The target is the sporulation initiation factor Spo0A C-terminal domain-containing protein from Cuneatibacter sp. NSJ-177.

Target sequence: MYTKLVKSVILRIAGRPTAIGYRQLTKAVTLVYQSGGTDRNLTTVIYPQIAEEMGSTPQTVARNIARAVEDCWEHGDRKNLEGIARRRLNEKPSPGELIYYIYQYCADMLDGRIKQ

Starting nanobody, numbered sequentially along the chain: QVQLQESGGGLVQAGGSLRLSCAASGNISSDDIMGWYRQAPGKEREFVAGIVDPSDTKYADSVKGRFTISRDNAKNTVYLQMNSLKPEDTAVYYCAVIDVGAGRSYPVILYWGQGTQVTVSS

The two are predicted to dock like this:
């Protein structure tokens, strides 16, 4: 259920939804949700866990997710991205910022705290 | 646009059962998330149960084993079977639909019903 909502949100902000990093972005958001939304270190906890599950390296995971963030910014729907972040964005968000924007938006939606 | 109409609320004694229904009008996909939320006096609205299909359901810990969510796509209706009711279940129950549909329009849309009162007396 949570993962289905995350995938739907990512689809609405993605420029090129077949990009390699979007599957790993989905997993990163899901891992944050499973931890109860606590601050998790991306480079020491989240990316290594994705890398282990997918037969990759943390550096490759980081690169793929950064490319997905860039794709959202350069080729995606900026209005949808700002709607997910629930703020105006004057510059490309970091991977960590985007992960938490998606996490918080989807968690609040499922908890019934979003009106629109 | 989606409009939601709840029914089946009422007064029941503790240990009793109720079945809530929510009929949705408008364009609903079988992929959308349908759910029940509740709000007790002086408390924030909280998630109760959600369904996409029979293999993809979620329950709040406080209702697991007592409540069962189900969905009839032919009738665009979601149900909440509430068994072993407790005074703590007293709340206004809201039907909701999360439109995760096929469109790329921004963002996902959450629709709410008007609510139905459930009162569980001790």
């Amino acid at each position: 259920m949570y993962t289905k909502l995350v995938k739907s949100v990512i689809l609405r902000i993605a420029g090129r939804p077949t990009a390699i990093g979007y599957r790993q972005l989905t997993k990163a958001v899901t891992l944050v949700y499973q931890s109860g939304g606590t601050d998790r270190n991306l480079t020491t906890v989240i990316y290594p866990q994705i890398a282990e599950e997918m037969g990759s390296t943390p550096q490759t995971v980081a690169r793929n997710i950064a490319r997905a963030v860039e794709d959202c910014w350069e080729h995606g729907d900026r209005k949808n991205l700002e709607g997910i972040a629930r703020r105006r964005l004057n510059e490309k968000p970091s991977p960590g910022e985007l992960i938490y924007y998606i996490y918080q938006y989807c968690a609040d939606m499922l908890d019934g705290r979003i009106k629109q | 646009q989606v409009q939601l109409q709840e029914s089946g609320g009422g007064l029941v004694q503790a240990g009793g059962s109720l079945r809530l229904s929510c009929a949705a009008s408008g364009n609903i996909s079988s992929d959308d998330i349908m759910g029940w939320y509740r709000q007790a006096p002086g408390k924030e609205r909280e998630f109760v149960a959600g369904i996409v299909d029979p293999s993809d359901t979620k329950y709040a810990d406080s209702v697991k084993g007592r409540f069962t969510i189900s969905r009839d796509n032919a009738k665009n209706t979601v149900y909440l079977q509430m068994n072993s009711l407790k005074p703590e279940d007293t709340a206004v129950y809201y039907c909701a639909v999360i439109d995760v549909g096929a469109g790329r329009s921004y963002p996902v849309i959450l629709y709410w019903g008007q609510g139905t009162q459930v009162t569980v007396s001790s």

All structures here are predicted, and every binding outcome is computed from them rather than measured.

The first variant changes the binder's serine 105 to aspartate, which is predicted to be very harmful for binding. Ser105, in CDR3, only grazes the target's Arg12 and Asn80, yet with aspartate no reliable complex emerges. Such light contacts do not explain the loss.

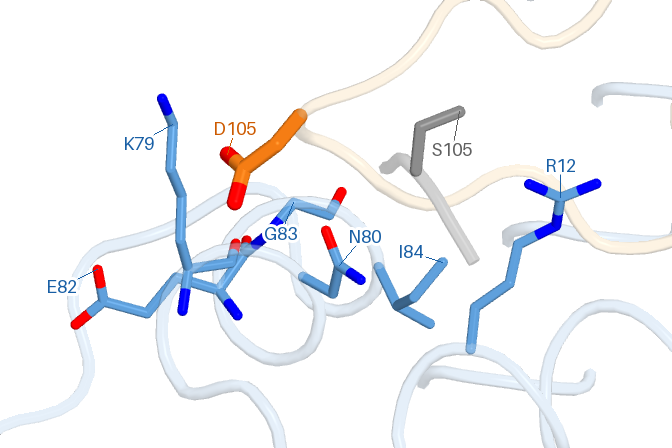
Serine 105 to aspartate, overlaid on the earlier pose near Arg12 and Asn80, with the old side chain gray, the new one orange and target residues blue. These views use one predicted model apiece and draw its polar contacts as dashes; a bond that most other predictions lack is treated as absent in the text.

As a result of replacing threonine 57 to isoleucine in CDR2 and glycine 101 to serine in CDR3, predicted affinity increases. Position 57 brushes the target's Met1 before and after. Position 101 loses its backbone hydrogen bond to the target's Arg12, and the binder's Leu110 leaves the target's Met109. These changes do not explain the gain, and neither replacement can take sole credit. Both are carried forward.

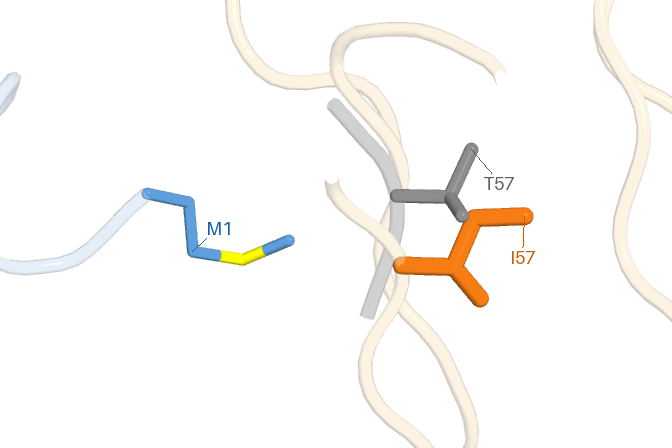
Threonine 57 to isoleucine, beside the target's Met1.

Applied to the best design so far, aspartate 56 to serine with valine 108 to glycine is predicted to be highly detrimental. Asp56, in CDR2, hydrogen-bonds to the backbone of the target's Met1, while Val108, in CDR3, rests against the target's Leu5, Val9, Arg12 and Met109. The variant has no dependable pose. Glycine probably leaves a hole in a largely hydrophobic patch, but either replacement could be responsible.

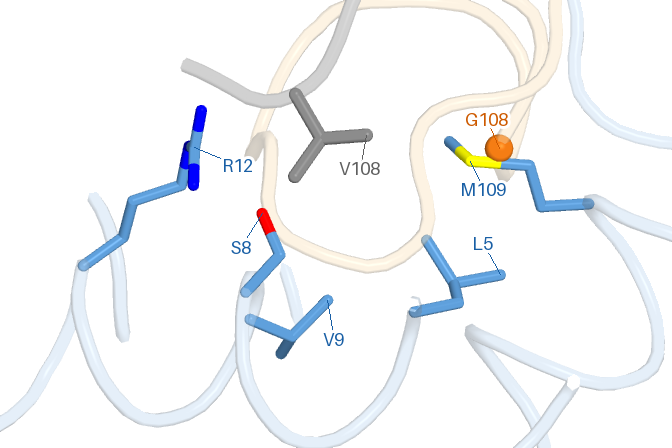
Valine 108 to glycine, overlaid on the earlier pose among the target's Leu5, Val9, Arg12 and Met109.

For binding to the target, arginine 104 to tryptophan is predicted to be very harmful. Arg104, in CDR3, hydrogen-bonds to the backbone of the target's Leu11 and Ala14 and lies against Leu11. Tryptophan yields no trustworthy complex, plausibly because its rigid ring cannot reproduce arginine's reach and multiple hydrogen-bond donors.

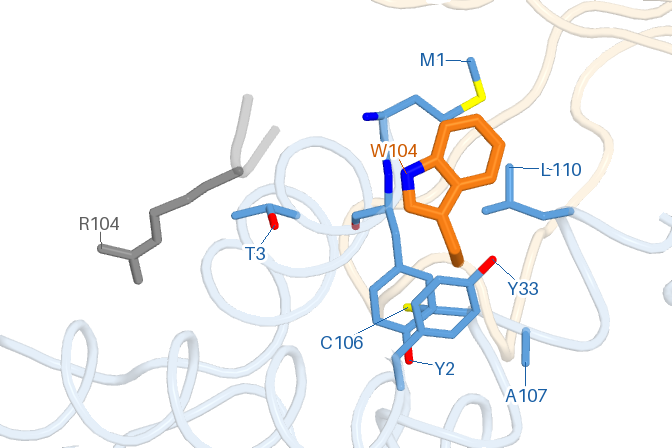
Arginine 104 to tryptophan, overlaid on the earlier pose, with the target's Met1, Tyr33 and Leu110 among the residues drawn.

With proline 107 to tyrosine, computed affinity decreases sharply. The backbone of Pro107 hydrogen-bonds to the target's Arg12, whereas tyrosine merely skims Arg12 and Asn80. The binder's Arg104 also loses its hold on Leu11 and Ala14, suggesting a disturbance that spreads along CDR3.

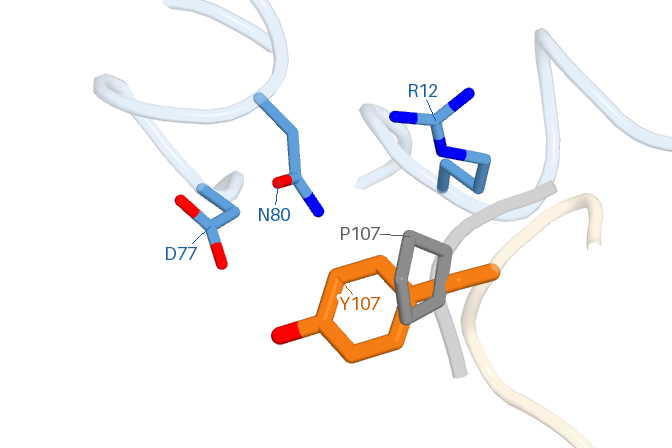
Proline 107 to tyrosine, near the target's Arg12, Asp77 and Asn80.

Changing isoleucine 57 to valine is predicted to be neutral. Both side chains make only glancing contact with the target's Met1, so isoleucine's extra carbon seems to matter little. The best design so far keeps Ile57.

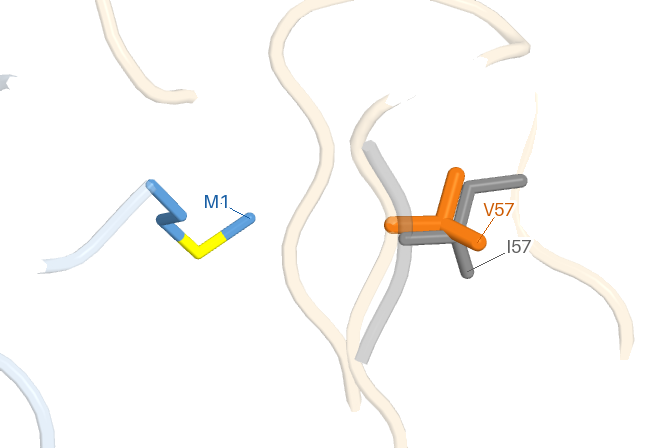
Isoleucine 57 to valine, beside the target's Met1.

Valine 100 to histidine is expected to do great harm to binding. Val100, in CDR3, sits against Lys4, Leu5 and Ser8 on a target helix, and the variant finds no convincing pose. A larger, more polar ring probably fits this spot poorly.

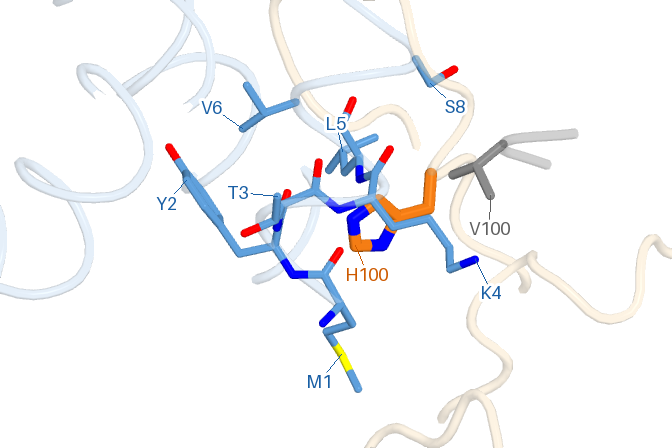
Valine 100 to histidine, overlaid on the earlier pose by the target's Lys4, Leu5 and Ser8.

As a result of proline 107 to alanine, modelled affinity falls steeply. The backbone bond to the target's Arg12 survives and the binder's Leu110 regains the target's Met109, but Arg104 no longer lies against Leu11. Since small and large replacements both fare badly, proline's restraint on the loop is probably what counts.

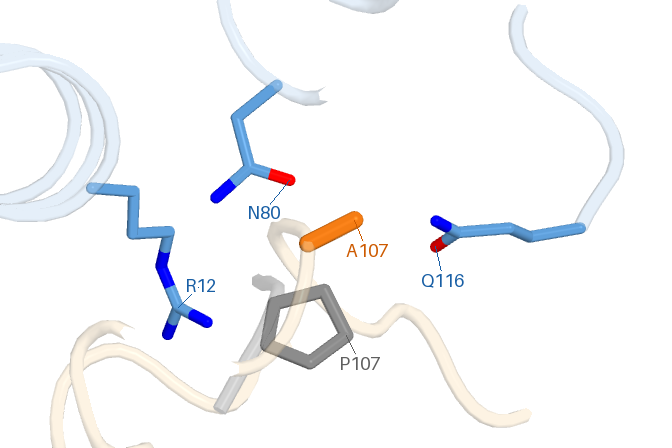
Proline 107 to alanine, near the target's Arg12, Asn80 and Gln116.

Applied to this binder, glycine 103 to proline is predicted to be beneficial. Either residue has only a faint contact with the target's Arg12, so the contacts offer no explanation. Proline may stiffen CDR3 in a shape suited to binding. This variant becomes the best design so far.

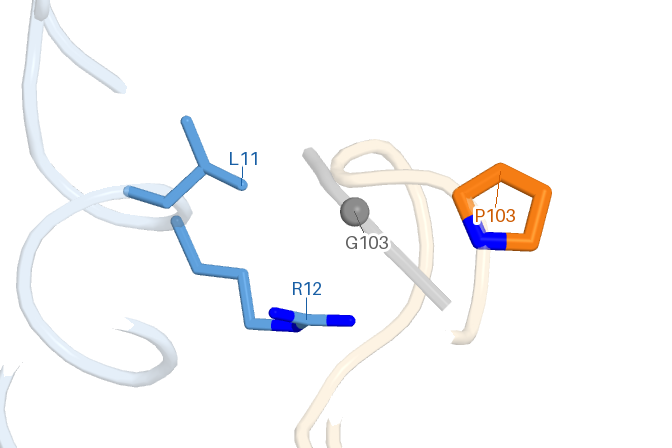
Glycine 103 to proline, near the target's Leu11 and Arg12.

For binding, arginine 104 to glutamate is predicted to be severely harmful. Glutamate still touches the target's Leu11, but loses arginine's contact with Pro17 and its hydrogen bonds to the backbone of Leu11 and Ala14. Those bonds likely involve carbonyl oxygens, which need a donor that a carboxylate cannot supply.

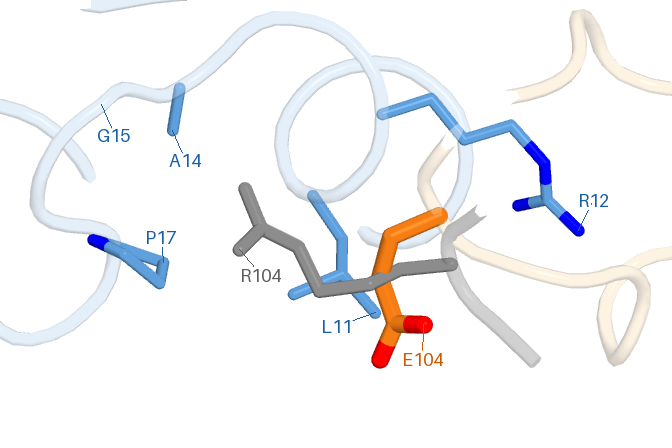
Arginine 104 to glutamate, by the target's Leu11, Ala14 and Pro17.

With tyrosine 106 to tryptophan and valine 108 to leucine, predicted affinity decreases. Position 106 trades its backbone bond to the target's Arg12 for packing against Asn80, Gly83, Ile84 and Tyr105. Leu108 keeps the Arg12 contact and gains a backbone bond to the target's Gln116, but gives up Ser8, Val9 and Met109. The binder's Arg104 also leaves Pro17. The added bulk may shift the loop, though the two effects cannot be separated.

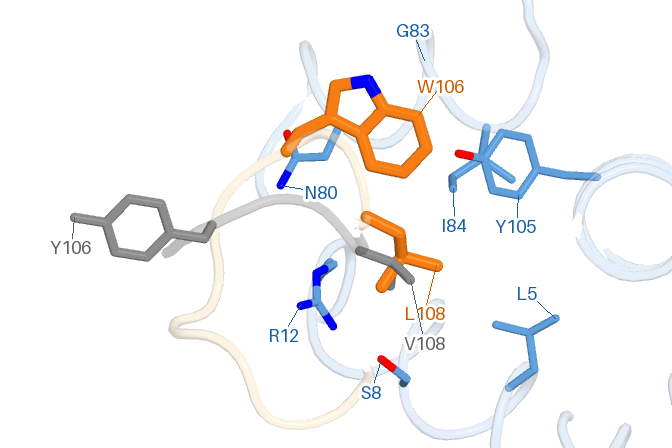
Valine 108 to leucine and tyrosine 106 to tryptophan, with the target's Ser8, Arg12, Asn80 and Ile84.

The replacement of isoleucine 33 to methionine is predicted to be strongly detrimental. Ile33, in CDR1, nestles against the target's Met1, and the variant has no reliable pose. Both side chains are hydrophobic, so isoleucine's compact, branched shape may be what matters.

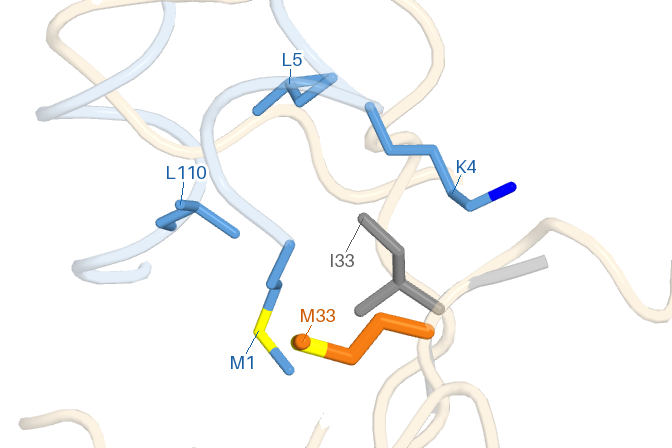
Isoleucine 33 to methionine, overlaid on the earlier pose near the target's Met1, Lys4 and Leu5.

Tyrosine 106 to arginine is expected to benefit binding. Position 106 keeps its backbone bond to the target's Arg12 and the binder's Pro103 gains one, while the binder's Asp31 loses a salt bridge to the target's Lys4. The new side chain makes no steady target contact, so it may act through the loop's shape. Arg106 joins the best design so far.

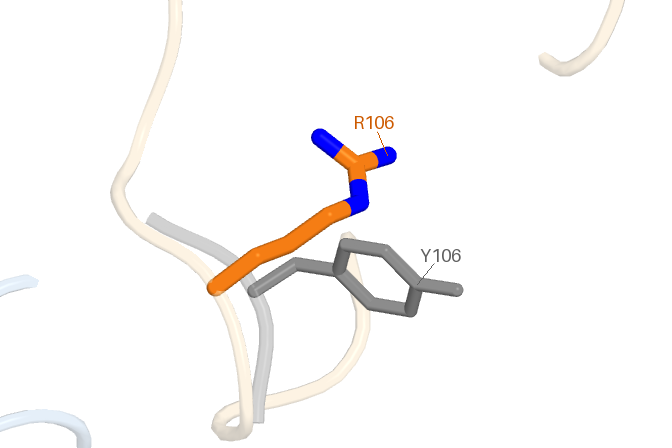
Tyrosine 106 to arginine, with no target residue near enough to be drawn.

As a result of proline 107 to threonine, computed affinity decreases. A faint contact with the target's Arg12 gives way to one with Asn80, and framework Glu44 loses its salt bridge to the target's Arg113. With so little direct contact, a structural role for proline again seems likely.

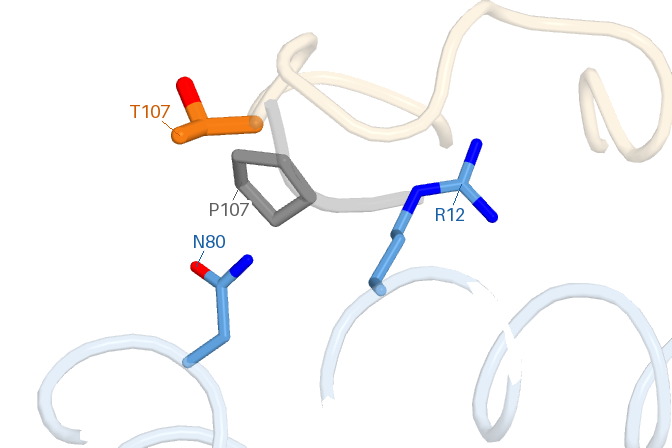
Proline 107 to threonine, near the target's Arg12 and Asn80.

Applied to this binder, valine 100 to threonine is predicted to be detrimental. Threonine keeps the contact and backbone bond with the target's Ser8 but loses Lys4 and Leu5. The binder's Asp31 recovers its salt bridge, while Pro103 loses its bond to Arg12. Threonine is about the size of valine, which points to a need for nonpolar surface here.

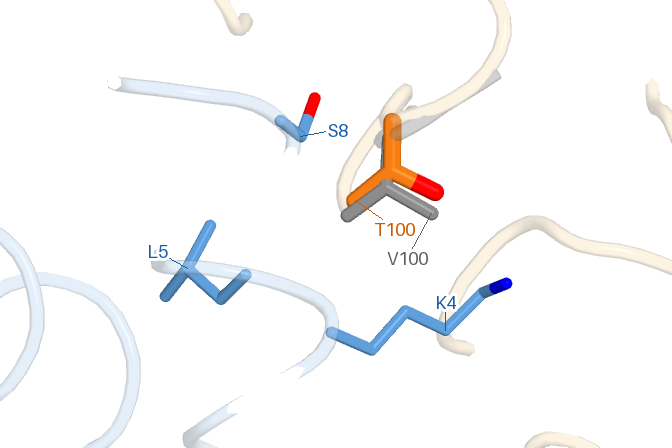
Valine 100 to threonine, against the target's Lys4, Leu5 and Ser8.

For binding, glycine 50 to asparagine in CDR2 is predicted to be inconsequential. Asparagine rests on the target's Met1, which glycine hardly reaches. The Asp31 salt bridge returns and the binder's Ile98 meets the target's Leu110, but the binder's Glu44, Lys58 and Leu110 lose contacts with Arg113, Met1 and Gln116, respectively. Gains and losses appear to cancel, and Gly50 stays.

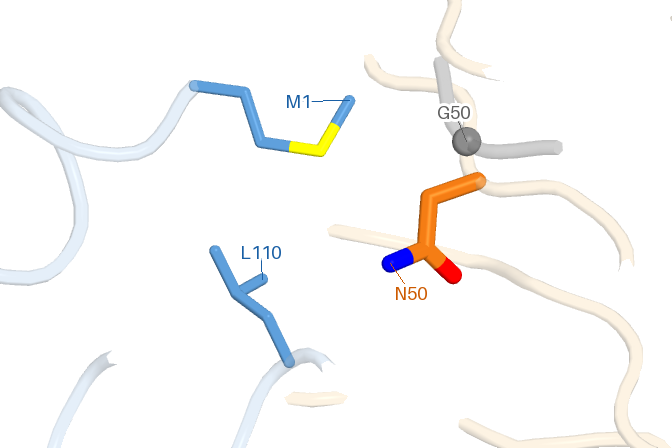
Glycine 50 to asparagine, near the target's Met1 and Leu110.

With isoleucine 33 to lysine and leucine 110 to isoleucine, modelled affinity drops greatly. Beforehand, Ile33 lies against the target's Met1 and the backbone of the binder's Leu110 bonds to the target's Gln116. The variant gives no credible complex. A charge at a hydrophobic contact is a plausible cause, although the replacement at 110 may contribute.

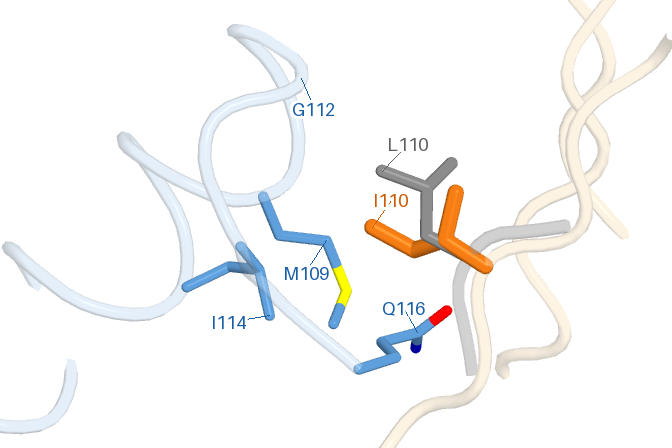
Leucine 110 to isoleucine, overlaid on the earlier pose near the target's Met109, Gly112 and Gln116.

Applied now to the design carrying Pro103 and Arg106, arginine 104 to tryptophan is predicted to be detrimental. This time a pose forms, with the ring against the target's Leu11 and Arg12. The hydrogen bonds to Leu11 and Ala14, the Pro17 contact and Pro103's bond to Arg12 all disappear. New contacts from the binder's Asp31, Val108 and Leu110 apparently do not compensate.

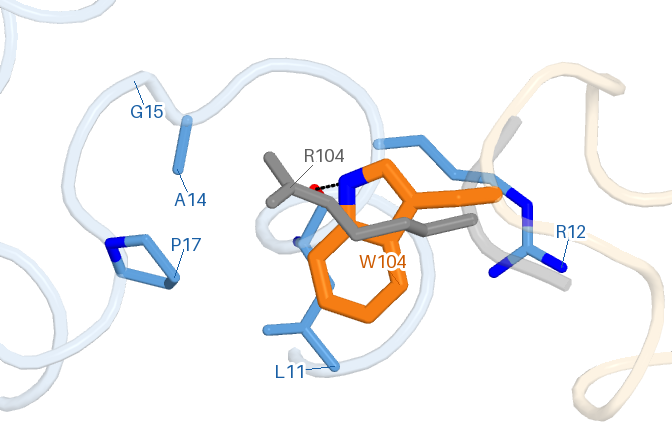
Arginine 104 to tryptophan, among the target's Leu11, Arg12, Ala14 and Pro17.

The best design overall combines threonine 57 to isoleucine, glycine 101 to serine, glycine 103 to proline and tyrosine 106 to arginine. Its interface is modelled with confidence, and it is predicted to bind far better than the starting nanobody.

Final sequence: QVQLQESGGGLVQAGGSLRLSCAASGNISSDDIMGWYRQAPGKEREFVAGIVDPSDIKYADSVKGRFTISRDNAKNTVYLQMNSLKPEDTAVYYCAVIDVSAPRSRPVILYWGQGTQVTVSS

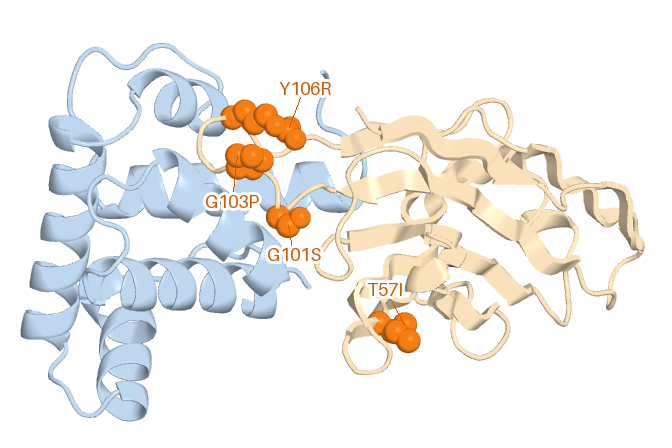
The whole final complex, with the target pale blue, the binder pale orange and the side chains that differ from the start as orange spheres.

The predictions favor a binder whose CDR3 lies along the target's helix from Lys4 to Arg12. They favor a compact nonpolar side chain at binder position 100 and arginine at 104, to bond with the backbone of Leu11 and Ala14. Val108 covers the target's Ser8, Arg12 and Met109, though it is only ever replaced alongside another residue. Prolines at 103 and 107 and arginine at 106 seem to help through loop shape, and the backbone at 102, 103 and 106 hydrogen-bonds to Arg12.

The target's Met1 is held by the binder's Ile33, Asp56 and Lys58, with branched, hydrophobic isoleucine favored at 33. Framework Tyr37, Glu44 and Trp112, none of them varied, engage the target's Leu110 to Arg113. Positions 50 and 57 show some tolerance. The predictions argue against acidic residues at 104 or 105, tryptophan at 104, polar side chains at 100, long flexible ones at 33, and giving up Pro107.